Student: The target is the Activator of Hsp90 ATPase-like protein from Mucilaginibacter: METFETTLTGSDGLVDGIVTPVSHASFNEIYKFTSLDDSLHLTIARDYTGKWIRVAGSEPYFSGWVAELAEHIAELKVK

The starting nanobody, numbered sequentially, is: DVQLVESGGGLVQPGGSLRLSCAYSGSTSGIFATDWYRQAPGKERELVAGILFDLDSGADSTNYADSVKGRFTISRDSAKNTVYLQMNSLKPEDTAVYYCNALRVTVRTENNYWGQGTQVTVSS

In silico complex, binder last:
């Protein structure tokens, strides 16, 4: 999977960023969102049951971001 | 800045059991995944078992190679910064050096760390 641009919903509107896959031998589904101004970071991974979890990220964090980013990743894979 | 130390290896008869430990030290915040690998002489290193930590929920998810399912169990004790591999019904083909690997993720970085390995020998 390649890098792509998307958004996360911030308090003042959409935050533009780039999603990059994190490559590791033992983990195939780890993705990092980095906002274009580098102020917002979120890393998510898919666990072995298929659930997406937050691994790391900026503070403050919005609890809906994991599901939002996961949905954007799923939309790209369907295209 | 993160060090992993494996222990618990040794010589055991076929059908026996061993419990391996992988203990973390140093800057351990952000470790969310630990895997066990093994490598027998003349063979490639292979994934044996992995555990992912959901730090928000406290739930873990685990995965195993087909060759060890039902015999090996991976688990953790977060209070001790340690991951275990319980190995039951050991066979000569389980003979290998066993390594743990930890993935640490911070806001800006992702790093793997490896231990030095512990020898497991299954022999009559």
């Amino acid at each position: 999977m390649e890098t792509f641009e998307t958004t996360l919903t911030g308090s003042d509107g959409l935050v533009d960023g780039i999603v990059t896959p994190v490559s590791h031998a033992s983990f195939n589904e780890i993705y990092k969102f980095t906002s274009l101004d580098d102020s917002l970071h979120l890393t998510i991974a898919r666990d072995y049951t298929g659930k997406w979890i937050r691994v790391a990220g900026s503070e403050p964090y919005f609890s809906g971001w994991v599901a939002e980013l996961a949905e954007h990743i799923a939309e790209l894979k369907v295209k | 800045d993160v060090q992993l130390v494996e222990s618990g290896g040794g010589l055991v008869q076929p059908g026996g059991s061993l419990r391996l430990s992988c203990a973390y030290s140093g800057s351990t915040s952000g470790i969310f995944a630990t895997d066990w690998y093994r490598q027998a002489p003349g063979k490639e290193r292979e994934l044996v078992a992995g555990i992912l930590f959901d730090l928000d929920s406290g739930a873990d998810s685990t995965n195993y190679a087909d060759s060890v399912k039902g015999r090996f169990t991976i688990s953790r004790d977060s209070a001790k910064n340690t991951v275990y591999l319980q190995m039951n019904s050991l066979k000569p083909e389980d003979t290998a050096v066993y390594y743990c690997n930890a993935l640490r993720v911070t806001v800006r970085t992702e790093n793997n760390y490896w231990g030095q390995g512990t020898q497991v020998t299954v022999s009559s």

Tutor: Every structure and binding outcome here is a computer prediction, not a measurement.

Student: Is predicted binding enhanced by replacing the binder's Leu52 with Pro, Val105 with Thr, Glu110 with Phe and Asn111 with Glu?

Tutor: No, greatly diminished. Leu52 sat against target Phe27, Asp47 and Tyr48, Val105 against target Thr43 and Val55, and Glu110 paired with target Lys32. The mutant has no reliable pose, so the cause is unclear.

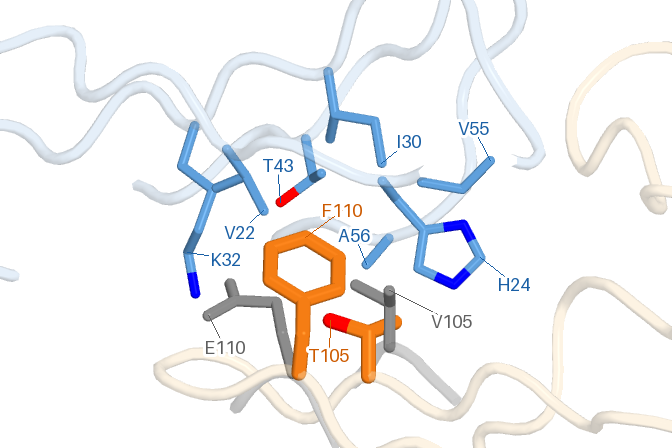
Glu110 to Phe and Val105 to Thr near target Lys32 and Thr43, with old side chains gray, new ones orange and target residues blue. The close-ups each come from a single predicted structure, whose polar contacts are dashed; the text counts only contacts that most of the models share.

Student: Hypothetically, would Asp56 to Leu, Leu103 to Glu, Val107 to Arg and Asn112 to Phe make binding worse or better?

Tutor: Worse, as modelled. Leu56 cannot keep the salt bridge to target Arg54, and Phe112 loses a hydrogen bond to target His24, though Glu103 gains one. Arg107 reaches target Asp38, while the binder's Arg108 leaves target His41. The lost polar contacts may outweigh the gains.

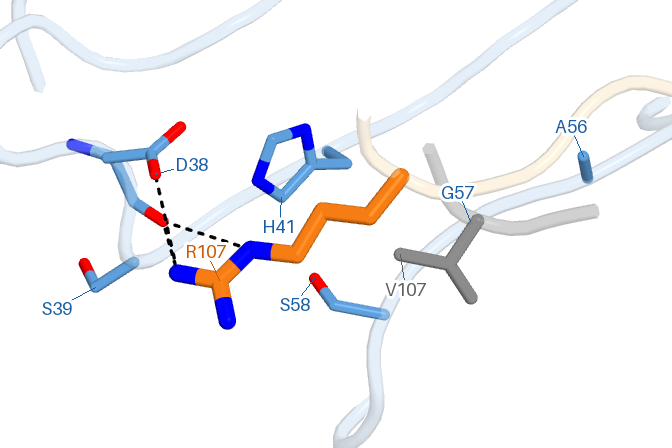
Val107 to Arg near target Asp38 and His41.

Student: Assess whether Gly50 to Gln, Asn111 to Thr and Asn112 to Asp damage binding.

Tutor: They don't; predicted binding is stable. Gln50, in CDR2, adds hydrogen bonds to target Ser26 and Tyr48, while Asp112 loses one to target His24, perhaps an even trade. Position 111 contributes little contact either way.

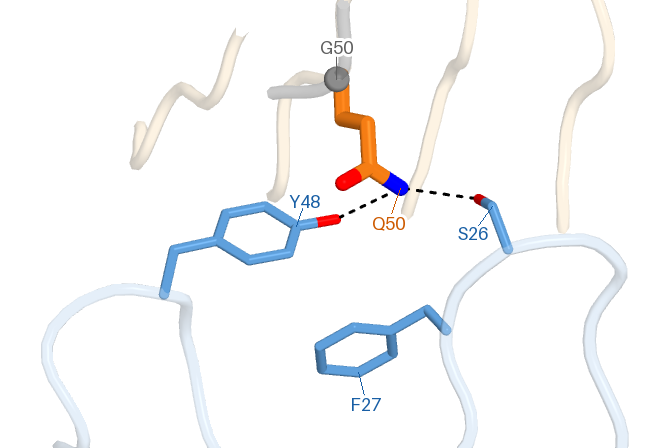
Gly50 to Gln near target Ser26 and Tyr48.

Student: Is binding enhanced by Leu52 to Val alone?

Tutor: No, essentially unaltered in the prediction. The shorter side chain loses target Asp47 but still meets Phe27 and Tyr48, which apparently suffices.

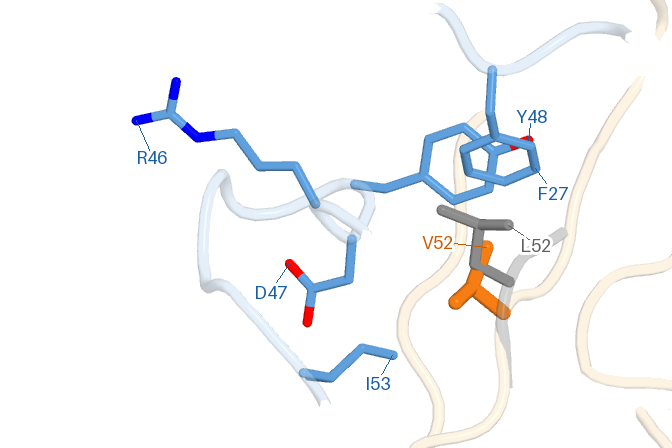
Leu52 to Val near target Phe27, Asp47 and Tyr48.

Student: Would Val107 to Ile make it worse or better?

Tutor: Neither, as computed. Both side chains rest on target His41 and Gly57; the extra carbon finds no new partner.

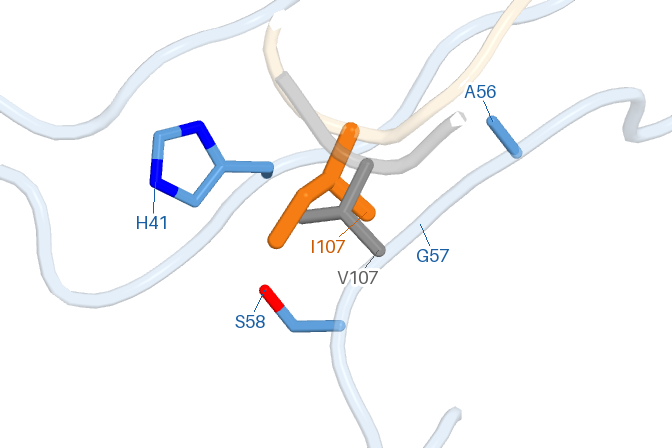
Val107 to Ile near target His41 and Gly57.

Student: Do Leu52 to Tyr, Asp54 to Phe and Arg108 to Asn damage binding?

Tutor: They do; predicted binding suffers. Asp54 and Arg108 formed salt bridges with target Lys51 and Asp38, which neutral replacements cannot do. That may matter, but the new pose is too uncertain to say.

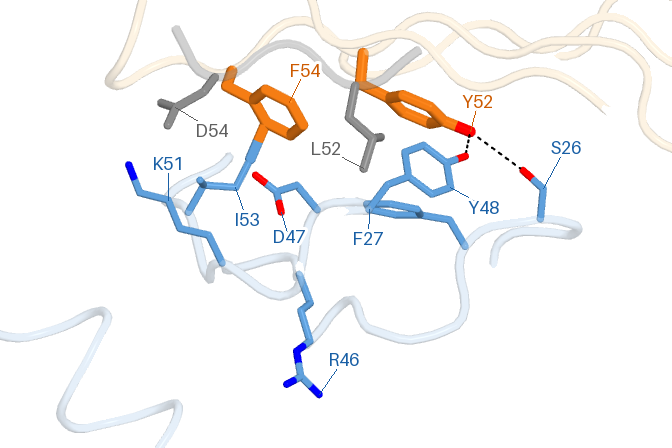
Leu52 to Tyr and Asp54 to Phe near target Tyr48 and Lys51.

Student: Does Asp35 to Met enhance binding?

Tutor: No, the prediction is essentially unaltered. This CDR1 position gives up its hydrogen bond to target Ser26, but the binder's Tyr37 supplies one, possibly compensating.

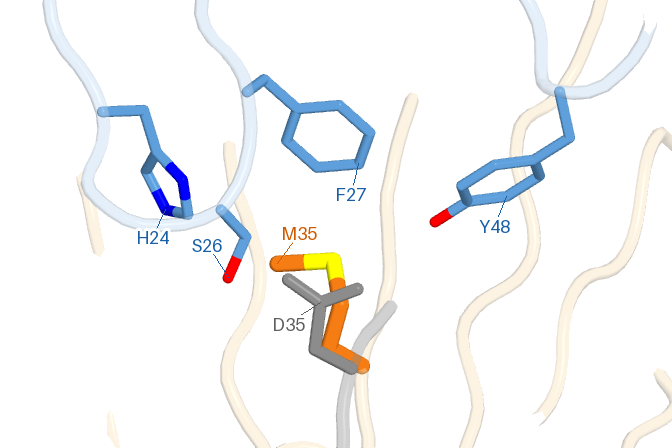
Asp35 to Met near target His24 and Ser26.

Student: Would Asn112 to Gln be worse or better?

Tutor: Neither, in the model. The longer amide stays against target His24 and moves its hydrogen bond from that residue to the backbone of target Ser23.

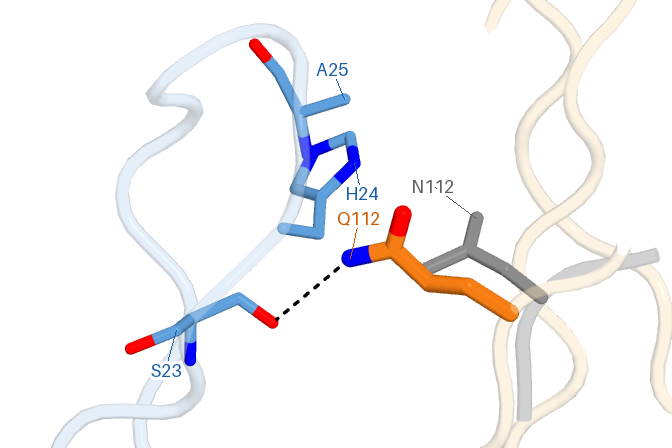
Asn112 to Gln near target Ser23 and His24.

Student: Assess whether Val105 to Asp damages binding.

Tutor: It doesn't; predicted binding improves, and this becomes the running best. In CDR3, valine offered only nonpolar contact with target Thr43 and Val55. Aspartate forms a salt bridge with target Lys32, hydrogen-bonds to Thr43 and touches Ala56, so it probably suits this partly polar strand surface better. The binder's Leu55 also gains a backbone hydrogen bond with target Arg54.

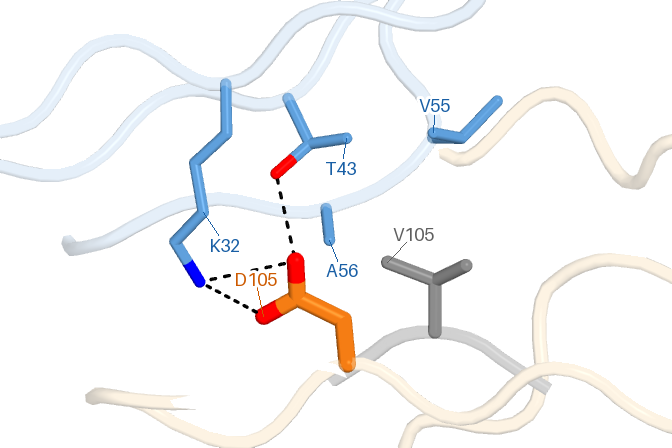
Val105 to Asp near target Lys32, Thr43 and Ala56.

Student: Building on that, is binding enhanced by Phe53 to Leu, Leu55 to Gln and Leu103 to Ser?

Tutor: No, it is predicted to diminish. Gln55 keeps the backbone bond but loses target Ala56, and Ser103 trades packing against target His24 for a hydrogen bond. Position 53 remains marginal. Reduced nonpolar contact is a plausible cause.

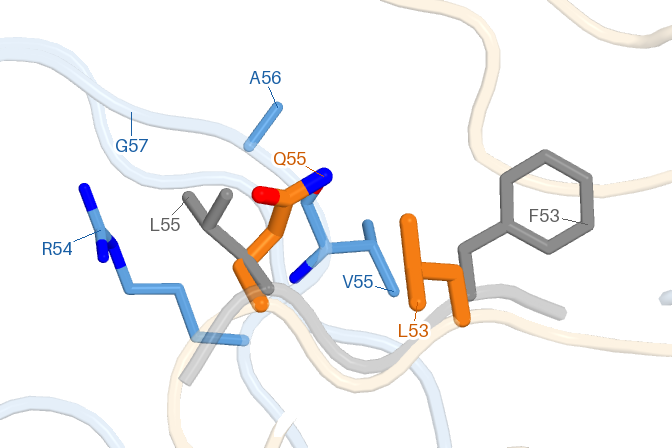
Leu55 to Gln and Phe53 to Leu near target Arg54, Val55 and Ala56.

Student: Would Leu52 to Ala, Leu55 to Val and Asn112 to Arg be worse or better?

Tutor: Far worse, as modelled. In the running best, Leu52 lies against target Ala45 and Ile53, and alanine reaches neither. Val55 in the binder loses target Ala56, and Arg112 only grazes target Ser23. Shrinking both leucines probably leaves the interface underfilled.

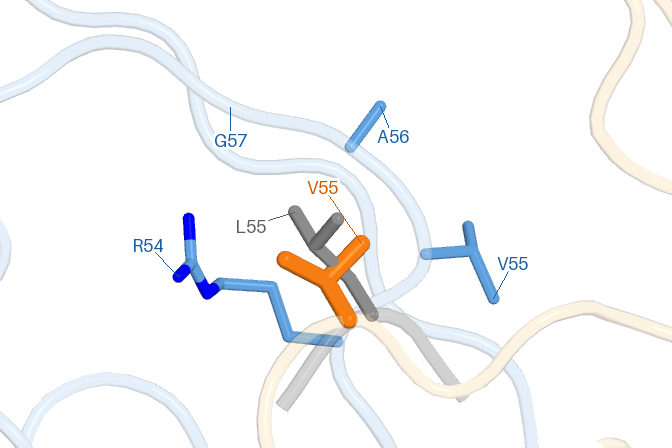
Leu55 to Val near target Arg54, Val55 and Ala56.

Student: Do Phe53 to Thr, Asp54 to Asn and Val107 to Gln damage binding?

Tutor: They don't; predicted binding improves, so all three join the running best. The contacts don't explain why: Thr53 stays marginal, Asn54 still touches target Ile53, and Gln107 keeps valine's backbone hydrogen bonds to target Lys32 and His41.

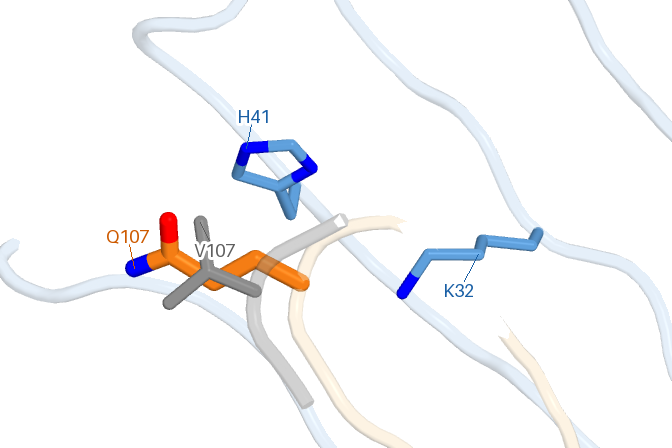
Val107 to Gln near target Lys32 and His41.

Student: Is binding enhanced by Phe32 to Leu, Leu52 to Ala and Glu110 to Gly?

Tutor: No, greatly diminished in the prediction, and the pose shifts. The binder's Phe32 covered target Ile30 and Val55, while Leu52 spanned target Asn28, Ala45, Asp47, Ile53 and Val55. Their smaller replacements keep none of these, and Gly110 hardly reaches target Val22. Bulk seems to matter on this largely hydrophobic patch.

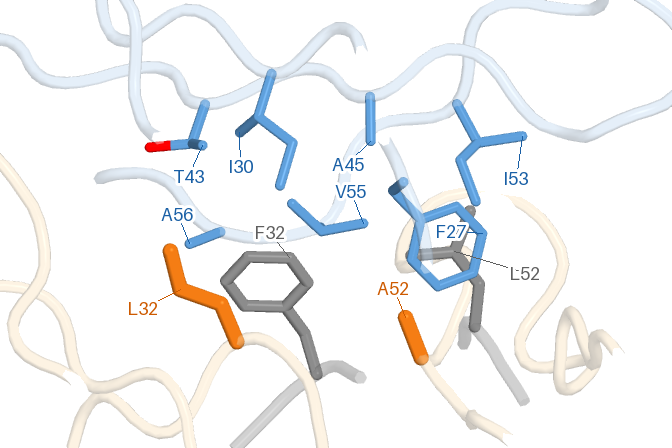
Leu52 to Ala and Phe32 to Leu near target Ile30, Ala45, Ile53 and Val55.

Student: Would Leu52 to Tyr, Leu55 to Ile, Leu103 to Phe and Asp105 to Ser be worse or better?

Tutor: Worse, as computed. Ser105 loses the bonds to target Lys32 and Thr43, and Ile55 loses its backbone bond with target Arg54. Tyr52 leaves target Ala45 and Val55 for Phe27 and Tyr48. Phe103 adds target Val22 and Ile30, apparently without compensating.

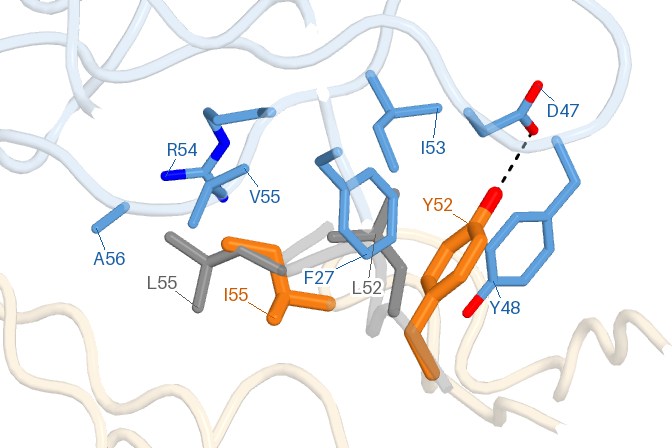
Leu52 to Tyr and Leu55 to Ile near target Phe27, Tyr48 and Arg54.

Student: Assess whether Thr34 to Val, Thr109 to Tyr, Glu110 to Thr and Asn112 to Asp damage binding.

Tutor: They don't; predicted binding improves, and the running best takes all four. Val34 makes no lasting target contact, Tyr109 brushes target Lys32, and Thr110 and Asp112 keep their predecessors' contacts with target Val22 and His24. The binder's Asn101 gains a hydrogen bond to His24, which may help, but no single replacement can be credited.

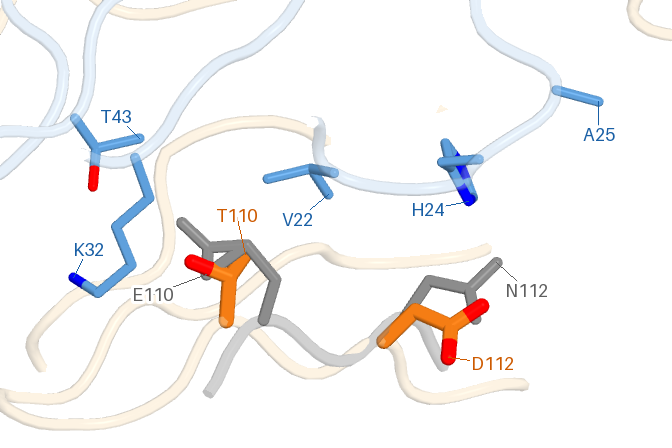
Glu110 to Thr and Asn112 to Asp near target Val22 and His24.

Student: Is binding enhanced by Phe32 to Gln, Gly50 to Ala and Leu55 to Asn?

Tutor: No, it is predicted to fall sharply. Phe32 and Leu55 both lay against target Val55, which polar amides would probably suit less well, while Gly50 only skimmed target Phe27. Without a trustworthy pose, this remains conjecture.

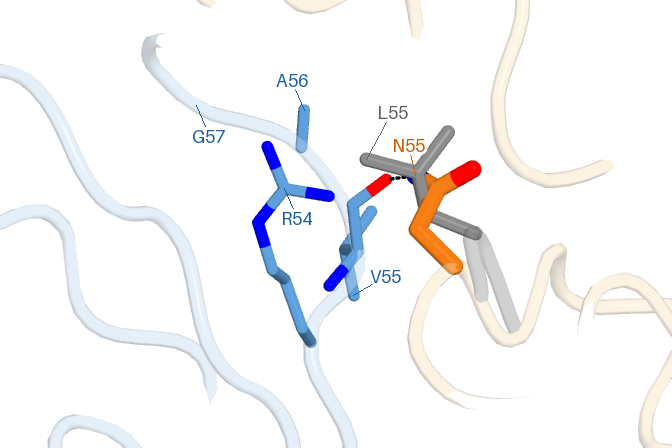
Leu55 to Asn near target Arg54, Val55 and Ala56.

Student: Which design is best overall?

Tutor: The one combining Val105 to Asp with Thr53, Asn54, Gln107, Val34, Tyr109, Thr110 and Asp112. Its predicted binding is far better than the start's, with moderate confidence in the interface: DVQLVESGGGLVQPGGSLRLSCAYSGSTSGIFAVDWYRQAPGKERELVAGILTNLDSGADSTNYADSVKGRFTISRDSAKNTVYLQMNSLKPEDTAVYYCNALRDTQRYTNDYWGQGTQVTVSS

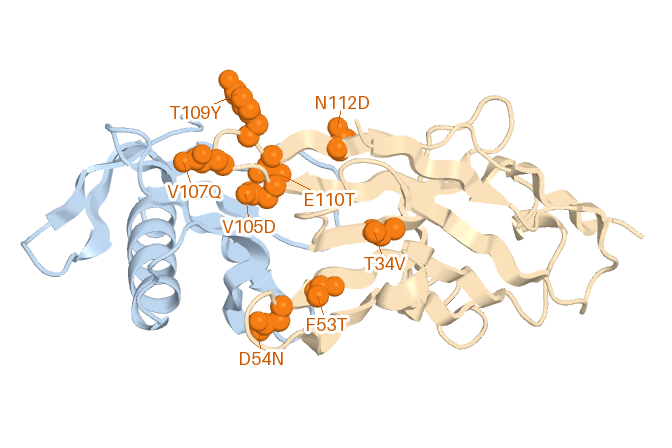
The final complex, with the target pale blue, the binder pale orange and side chains that differ from the start as orange spheres.

Student: So what does this target want from a binder?

Tutor: The predictions favor a hydrophobic center with well-placed charges around it. The binder's Phe32, Leu52 and Leu55 cover the strand surface around target Ile30, Ala45, Ile53 and Val55, while Leu103 rests on target His24. Aspartate at 105, pairing with target Lys32 and Thr43, is the only gain traced to one replacement. The binder's Asp56 and Arg108 add salt bridges to target Arg54 and Asp38, and its framework Leu47 and Asn63 meet target Phe27.

Positions 107 and 112 accept several side chains, and 52 tolerated valine early on. The predictions argue against alanine, proline or tyrosine at 52, replacing Phe32, Leu55 or Leu103, and removing the charges at 56, 105 or 108, though all those warnings come from mutants with several replacements.